Scientist: The target is a GST N-terminal domain-containing protein from Peronosporaceae: MSTPAPLPQLYIYDHCPFCCRARVALGLKQVKYDVLFLANHDEATPIALVGSKQAPILVPVGEKPFPESWDIVSYVDTHYGGAPILKEASGREDLGKWIDTAMPLLVTLYLPRFHAAPLPEFTLRESRDYFKAKKEKSFGSFSDNIAKSPELVAQVNQLLLQLEPMLHSNHSVNAELSYDDLDLFGRLRGLTLVKGVEWPAKVRAFLEFFSEAGDVPLYDNVVKI

The starting nanobody is: EVQLVESGGGLVQPGGSLRLSCAASGFTFGAPYMSWVRQAPGKGLEWVATINQFGNKKDYVDSVQGRFTISRDNAKKSLYLQMNSLRAEDTAVYYCARVSEQIPNTPDGVDKRGQGTLVTVSS

Co-folded model of the target and the binder:
Amino acid sequence: MSTPAPLPQLYIYDHCPFCCRARVALGLKQVKYDVLFLANHDEATPIALVGSKQAPILVPVGEKPFPESWDIVSYVDTHYGGAPILKEASGREDLGKWIDTAMPLLVTLYLPRFHAAPLPEFTLRESRDYFKAKKEKSFGSFSDNIAKSPELVAQVNQLLLQLEPMLHSNHSVNAELSYDDLDLFGRLRGLTLVKGVEWPAKVRAFLEFFSEAGDVPLYDNVVKI
Amino acid sequence: EVQLVESGGGLVQPGGSLRLSCAASGFTFGAPYMSWVRQAPGKGLEWVATINQFGNKKDYVDSVQGRFTISRDNAKKSLYLQMNSLRAEDTAVYYCARVSEQIPNTPDGVDKRGQGTLVTVSS
């Protein structure tokens, strides 16, 4: 019997928004590939692959590993699944302002919850400690940020209501499929860990579409906090 | 292939101004964060400024805050650095850089850069 043909390999953290971009691109192009979860504290593996501590990392069949989620998206769109399907990022001013306003709140809410969640990159205590030490340096105490959650969730719920009319459809930010879709999906997915978030119907449908397309589960089955 | 081509460097007196430009090709310019980094004679690479994909979030190293302005024009696939109130310590080769948004405000985040343009600030 012949051996199975080798597959492209994608090294990721499950929680990582940038990794979500790559997973969704591979799913949209219907690529079969191997997912390899990195332990969050593992510096040696990504450094050996690409010379730096990064995720995602793609290893195409018979080619050198390379990092950078947008390079991976571009490679996937142009090298797999026929003709390219992704339009360039739109540069929409309204989307940029929404993201700039929302992201400090989103990050504050989901980083402590990533730390607490039963994710493959946090199987080892060392990975949880590494992530907490690194992220608290930039984003503040996880315990303080959890304590702020009711106030932050109220603000996020208002921002999600503002986002809903900005979506062209239940499955697209713009009229055509684009980098904006992958970007927004990656930014929003972590909020599905957050108790009290109220998803407008169109925003929820958008998340579900790209979750299914990319085989990137939302966190509905994880206890929300 | 990714290309970043800097221009606008030159000799300027202390207190003067220069505007650096960078023409980009070979990638989706509007997707990544972009930075300026610089290397002074005999020194390592120093991060100067970063701008997000939308052009609405800008970060600067403390030594240039208030004097330099990073900007981008995604339609023209161009990155800019307006440098005002120049000082002798700003003398360096300035590089246009594409950076990882995971670690954007450090030389370690640079994944592509150009050949650089020399800025000399001297009386």
């Amino acid at each position: 019997m012949s051996t199975p043909a080798p597959l492209p390999q994608l090294y990721i953290y499950d929680h990582c928004p940038f990794c979500c971009r790559a997973r969704v691109a591979l799913g949209l192009k219907q690529v079969k590939y191997d997912v390899l979860f990195l332990a969050n504290h593992d510096e040696a593996t990504p450094i050996a692959l690409v010379g730096s501590k990064q995720a995602p990392i793609l290893v195409p069949v018979g080619e050198k590993p390379f990092p950078e989620s947008w390079d991976i998206v571009s490679y996937v769109d142009t090298h797999y699944g026929g003709a390219p399907i992704l339009k360039e990022a739109s540069g929409r001013e309204d989307l940029g302002k929404w993201i700039d306003t929302a992201m400090p709140l989103l990050v504050t809410l989901y980083l402590p919850r990533f730390h607490a969640a039963p994710l493959p990159e946090f199987t080892l205590r060392e990975s949880r400690d590494y992530f907490k030490a690194k992220k608290e340096k930039s984003f503040g105490s996880f315990s303080d940020n959890i304590a702020k959650s009711p106030e932050l969730v109220a603000q996020v719920n208002q921002l999600l209501l503002q986002l809903e009319p900005m979506l062209h459809s239940n499955h697209s930010v713009n009229a055509e499929l684009s980098y904006d879709d992958l970007d927004l999906f990656g930014r929003l997915r972590g909020l599905t860990l957050v108790k009290g978030v109220e998803w407008p119907a169109k925003v929820r449908a958008f998340l579900e579409f790209f979750s299914e397309a990319g085989d990137v589960p939302l966190y509905d089955n994880v206890v929300k906090i | 292939e990714v290309q970043l081509v800097e221009s606008g460097g030159g000799l300027v007196q202390p207190g003067g101004s220069l505007r650096l430009s960078c023409a980009a090709s070979g990638f989706t310019f509007g997707a990544p964060y972009m930075s300026w980094v610089r290397q002074a004679p005999g020194k390592g690479l120093e991060w100067v400024a970063t701008i997000n994909q939308f052009g609405n979030k800008k970060d600067y190293v403390d030594s240039v805050q208030g004097r330099f302005t990073i900007s981008r024009d995604n339609a023209k696939k161009s990155l800019y650095l307006q440098m005002n109130s120049l000082r002798a310590e700003d003398t360096a080769v300035y590089y246009c850089a594409r950076v990882s948004e995971q670690i954007p405000n450090t030389p370690d985040g640079v994944d592509k850069r150009g050949q650089g343009t020399l800025v000399t600030v001297s009386s």

Colleague: Every structure and binding outcome here comes from calculation, not from measurement.

Scientist: Numbering sequentially along each chain, the first candidate is E101R in the binder's CDR3. What does it do?

Colleague: Glu101 rests against target Phe18 and forms a salt bridge with target Arg21. With arginine, predicted binding is greatly reduced. The candidate has no reliable pose, so its contacts are unknown, but reversing the charge probably turns attraction to Arg21 into repulsion. The starting design remains the baseline.

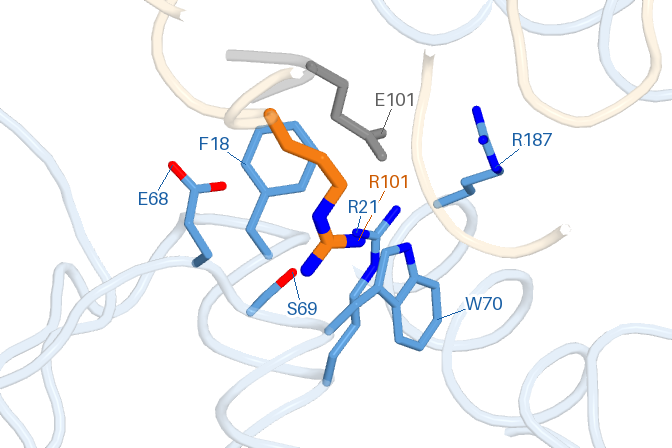
E101R is laid onto the earlier pose, with the old side chain gray, the new one orange and target residues, including Phe18, Arg21 and Arg187, blue. Here and below, any dashes link polar atoms that lie close in one sampled model; some don't hold up in repeat predictions, and the text doesn't count them.

Scientist: What about N56T in CDR2?

Colleague: Asn56 hydrogen-bonds to the backbone of target Gly96. The threonine candidate is far superior by the score and becomes the baseline. Thr56 lies against target Glu93 and Gly96 and hydrogen-bonds to target Asp100, which also gains a hydrogen bond from binder Asn52. A short, branched side chain seems to fit this helix closely while offering a hydroxyl to the carboxylate.

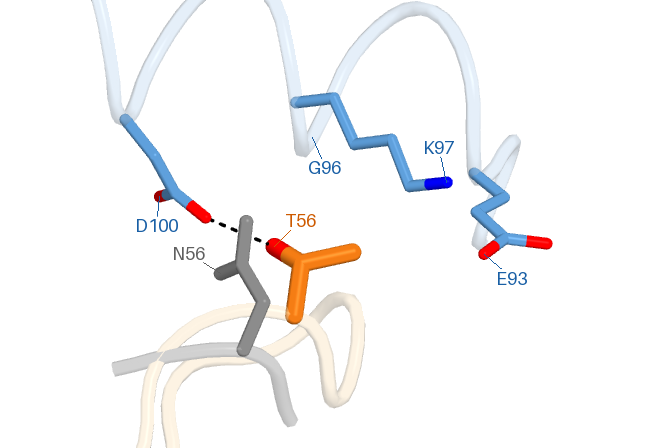
N56T is shown with target Glu93, Gly96, Lys97 and Asp100.

Scientist: And K57H, next door?

Colleague: Lys57 only grazes target Asp100. Predicted affinity is lower with histidine, so lysine stays. His57 is just as peripheral, while binder Thr56 gains a hydrogen bond to the target's Gly96 backbone and binder Asp111 loses its packing against target Glu68. Losing a positive charge near Asp100 may matter, but the contacts give no clear explanation.

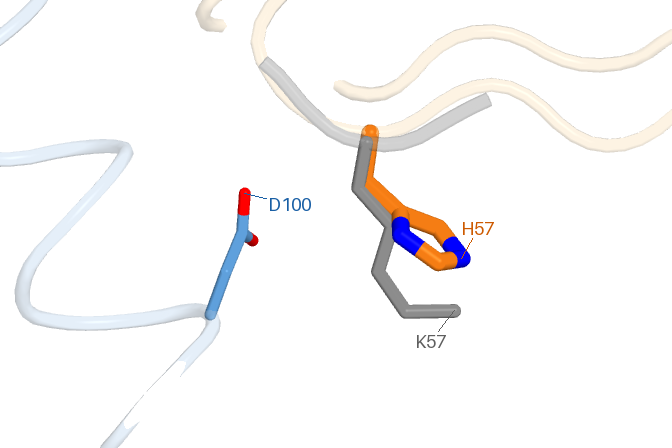
K57H is shown beside target Asp100.

Scientist: How does T56W compare?

Colleague: It replaces the threonine that touches target Glu93 and Gly96 and bonds to Asp100. The calculation strongly disfavors it, and Thr56 is kept. Trp56 lies across target Gly96, Lys97 and Asp100 and bonds to the Gly96 backbone, but lacks the hydrogen bond to Asp100. Binder Thr28 also loses a hydrogen bond to target Tyr179. Added bulk apparently cannot replace a well-placed hydroxyl.

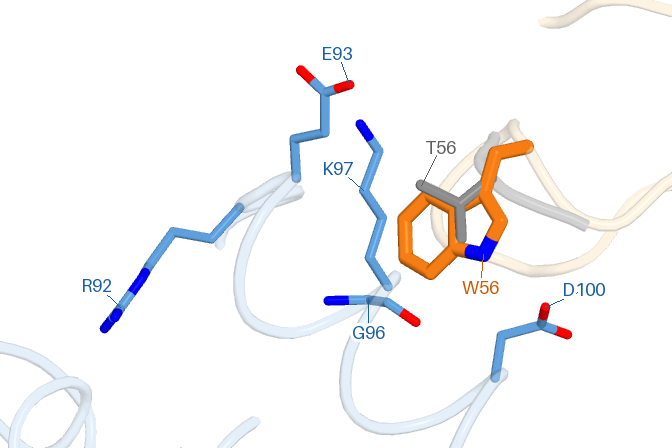
T56W is shown with target Glu93, Gly96, Lys97 and Asp100.

Scientist: What happens with P32F in CDR1?

Colleague: Pro32 makes only marginal contact with target Trp70. This candidate is a better predicted binder and becomes the baseline. Phe32 packs against Trp70, and the meeting of aromatic rings plausibly buries more nonpolar surface. Elsewhere, binder Glu101 gains contact with target Glu68, while binder Thr28 and Gln102 lose their packing against target Glu88 and Phe18, respectively.

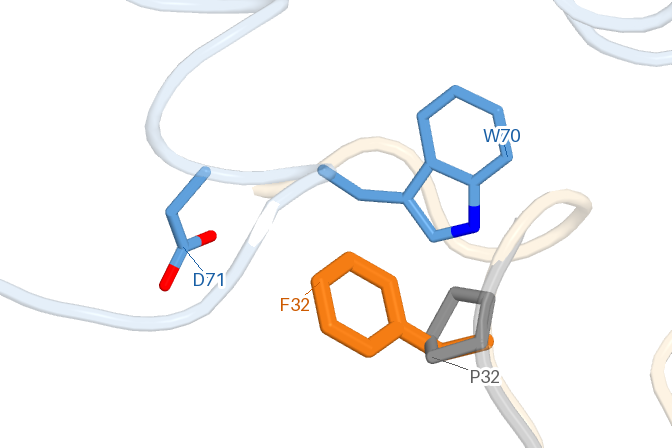
P32F is shown with target Trp70 and Asp71.

Scientist: What if R98Y and S100R are made together in CDR3?

Colleague: Arg98 forms a salt bridge with target Asp71, and Ser100 hydrogen-bonds to target Glu68. Predicted affinity is much lower for the pair, so the baseline stands. Tyr98 hardly reaches Asp71, although Arg100 forms a salt bridge with Glu68, and binder Thr28 and Phe32 gain contact with target Glu88 and Asp71, respectively. Losing the Arg98 salt bridge is a plausible cause, but this candidate cannot separate the mutations.

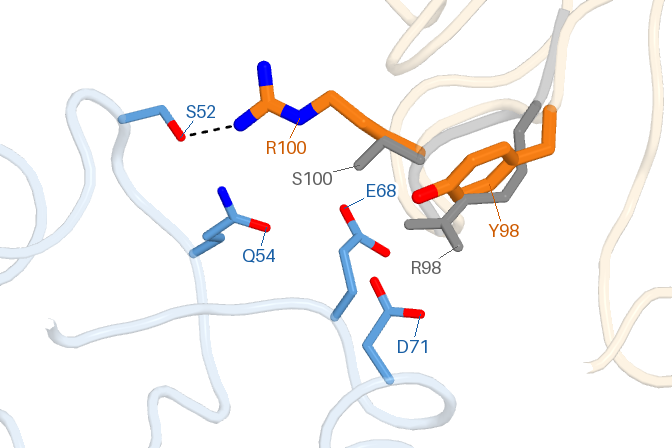
R98Y and S100R are shown with target Ser52, Gln54, Glu68 and Asp71.

Scientist: How does Q102D fare?

Colleague: Gln102, in CDR3, leans on target Gln54 and hydrogen-bonds to the backbone of target Ala55. The candidate is far inferior by the score and is set aside. The pose shifts, leaving Asp102 only brushing target Lys53, Tyr130 and Lys134, and binder Glu101 no longer packs against target Glu68. Aspartate is shorter and lacks the amide's hydrogen-bond donor, which may unsettle the loop in this sequence context.

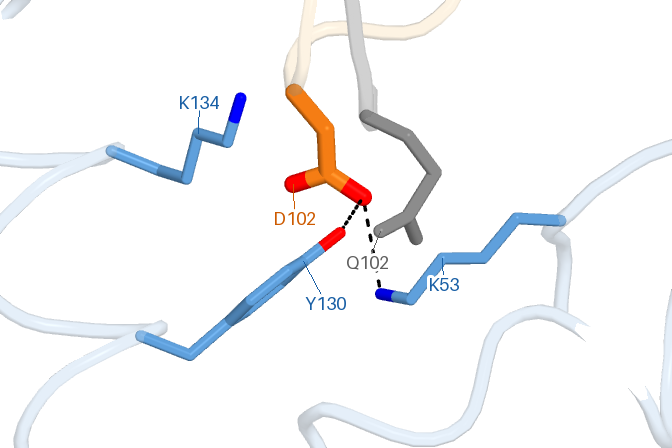
Q102D is shown near target Lys53, Tyr130 and Lys134, with the old binder laid onto the new pose.

Scientist: And F54Y in CDR2?

Colleague: Phe54 sits on target Gly91, Leu95, Gly96 and Ile99. Predicted binding is essentially unchanged, and the baseline keeps phenylalanine. Tyr54 covers the same nonpolar patch and hydrogen-bonds to target Asp183, but binder Gln53 loses its own bond to that residue. The ring probably does the main work, with the hydrogen bonds simply trading places.

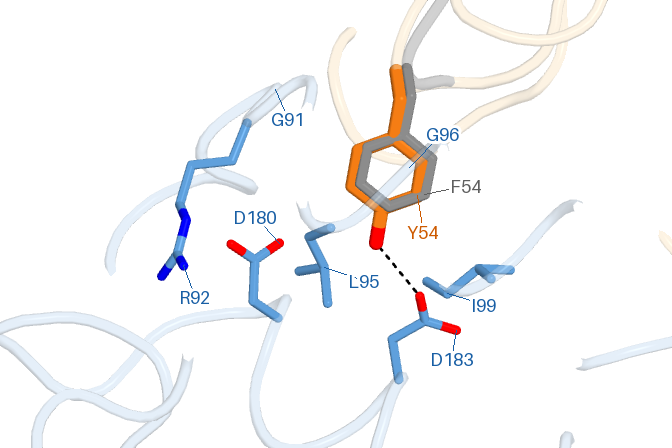
F54Y is shown with target Gly91, Leu95, Gly96, Ile99 and Asp183.

Scientist: What about S100R together with Q102D?

Colleague: In the baseline, Ser100 bonds to target Glu68, while Gln102 contacts target Gln54 and the Ala55 backbone. Predicted binding is improved, and both mutations enter the baseline. Arg100 now lies against Gln54, and Asp102 against target Phe18. Between them, binder Glu101 leaves the like-charged Glu68, giving up packing and a backbone hydrogen bond, and gains a salt bridge with target Arg187, though it also nears the target's acidic Asp183.

Each mutation appears earlier in a disfavored candidate, so context matters. Arg100 may make Asp102 acceptable by taking over the Gln54 contact and letting Glu101 settle among positive charges.

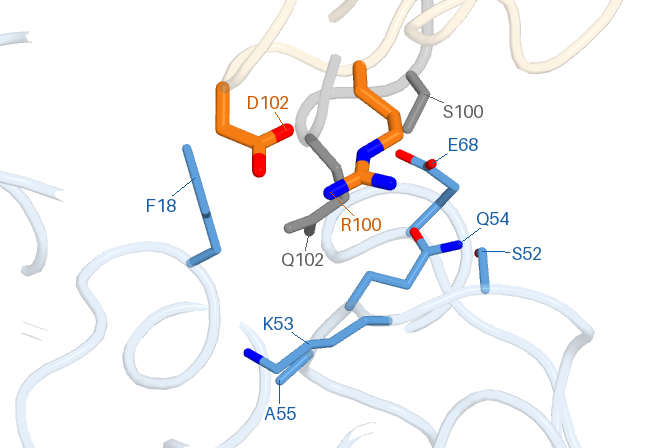
S100R and Q102D are shown with target Phe18, Gln54, Ala55 and Glu68.

Scientist: What do A31L and F32W do together in CDR1?

Colleague: Ala31 touches target Trp70 and Tyr179, and its backbone hydrogen-bonds to Trp70, which binder Phe32 also contacts. The result is a poorer predicted binder, so neither mutation is kept. Leu31 retains alanine's contacts and adds target Ala89, while Trp32 rests against target Glu68 instead of Trp70. The larger pair may fit less well around Trp70, though neither mutation can be blamed individually.

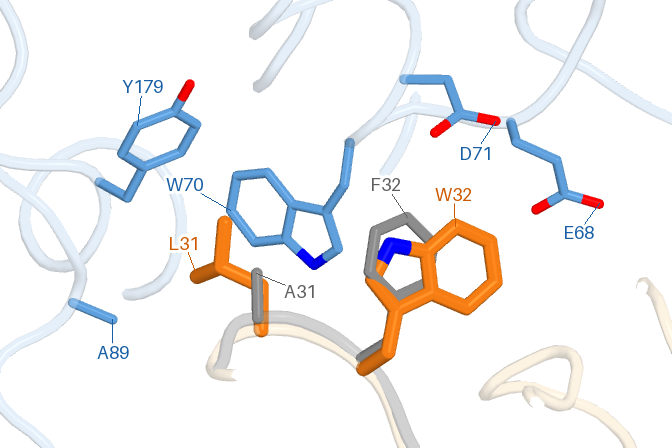
A31L and F32W are shown with target Glu68, Trp70, Ala89 and Tyr179.

Scientist: And R100I?

Colleague: Arg100 lies against target Gln54. Isoleucine is disfavored by the calculation, so arginine stays. Ile100 scarcely meets target Gln54 or Glu68. Binder Glu101 moves away from target Asp183, loses its salt bridge with target Arg187 and returns to Glu68. This supports the idea that arginine helps partly by positioning its neighbor.

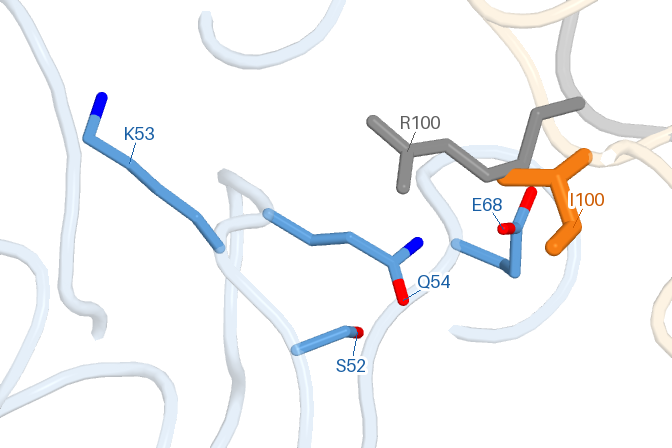
R100I is shown with target Ser52, Lys53, Gln54 and Glu68.

Scientist: How does A31V compare?

Colleague: Ala31 has its backbone bond to target Trp70 and nestles against that residue and Tyr179. With valine, predicted affinity is about the same, and alanine remains. Val31 makes the same contacts, suggesting that a little extra bulk is tolerated but finds nothing more to engage.

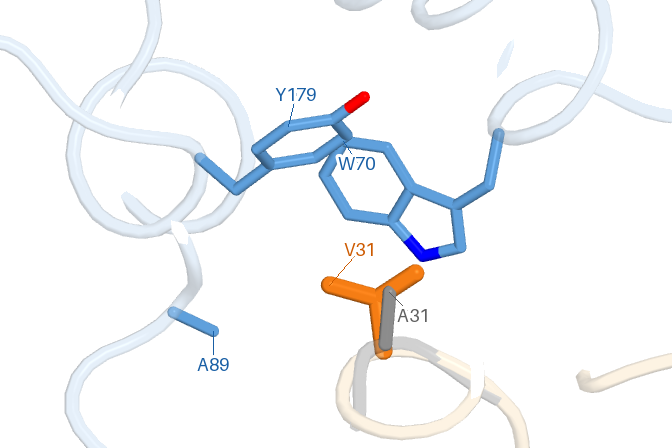
A31V is shown with target Trp70, Ala89 and Tyr179.

Scientist: What does T56D do?

Colleague: In this baseline, Thr56 touches target Glu93, Gly96 and Lys97 and hydrogen-bonds to Asp100. Aspartate makes a much poorer predicted binder and is not adopted. Asp56 loses those interactions and puts a negative charge near Asp100, so repulsion probably compounds the lost fit. Binder Gln53 also loses its bond to target Asp183, while binder Thr28 gains contact with target Glu88.

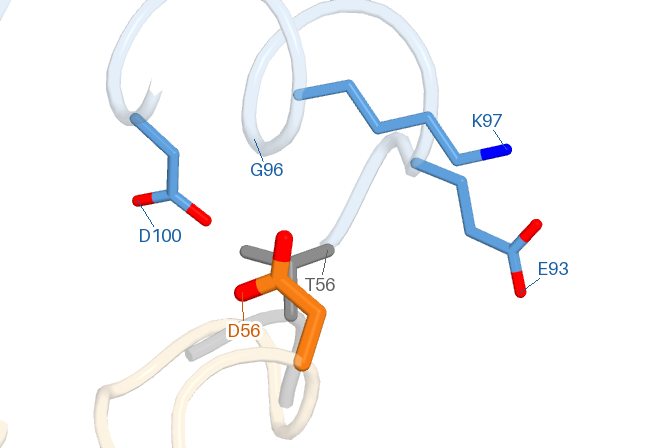
T56D is shown with target Glu93, Gly96, Lys97 and Asp100.

Scientist: And T28V in CDR1?

Colleague: Thr28 rests on target Tyr179. The candidate is roughly level with the baseline by the score, so threonine stays. Val28 keeps that contact and adds target Glu88. The side chains are similar in shape, so the hydroxyl appears dispensable here.

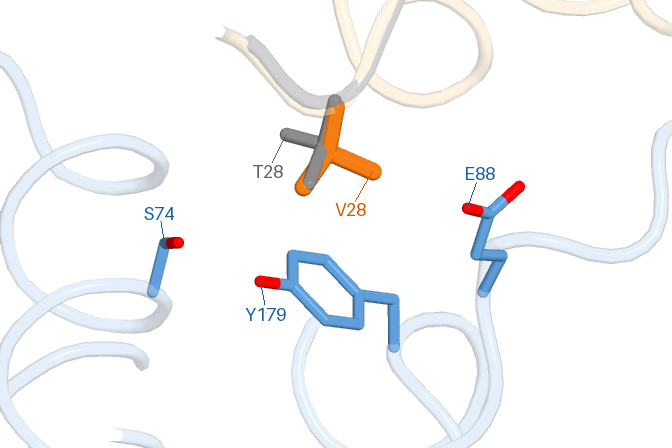
T28V is shown with target Ser74, Glu88 and Tyr179.

Scientist: Which candidate is best overall?

Colleague: The one carrying N56T, P32F, S100R and Q102D. It is far superior to the start by the score, and its interface is predicted with confidence. Its sequence is: EVQLVESGGGLVQPGGSLRLSCAASGFTFGAFYMSWVRQAPGKGLEWVATINQFGTKKDYVDSVQGRFTISRDNAKKSLYLQMNSLRAEDTAVYYCARVREDIPNTPDGVDKRGQGTLVTVSS

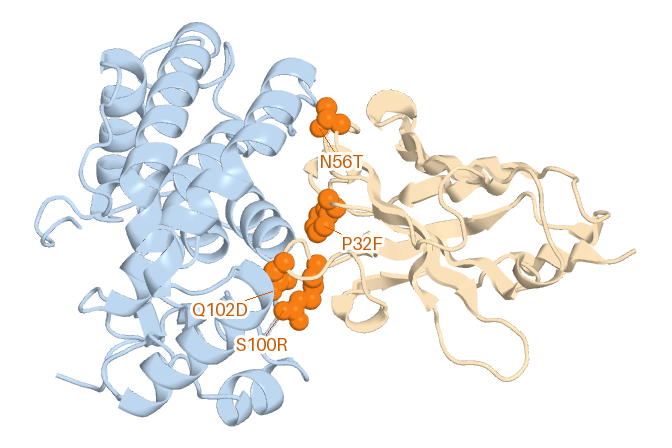
The whole final complex is shown with the target pale blue, the binder pale orange and the side chains that differ from the start as orange spheres.

Scientist: So what does this target want from a binder?

Colleague: In CDR1, the predictions favor a small residue at 31, alanine or valine, with its backbone bonded to target Trp70, and phenylalanine at 32 against that same tryptophan. Position 28 accepts threonine or valine. In CDR2, they favor an aromatic ring at 54 over target Leu95 and Ile99, a compact threonine at 56 bonding to target Asp100, and lysine over histidine at 57. In CDR3, they favor matched charges, with binder Arg98 at target Asp71 and binder Glu101 at target Arg21 and Arg187, supported by binder Arg100 and Asp102 together.

The calculations argue against a positive charge at binder position 101, a bulky or acidic residue at 56, isoleucine at 100, and Asp102 without Arg100. They also disfavor enlarging 31 and 32 together, and combining Arg100 with the loss of Arg98.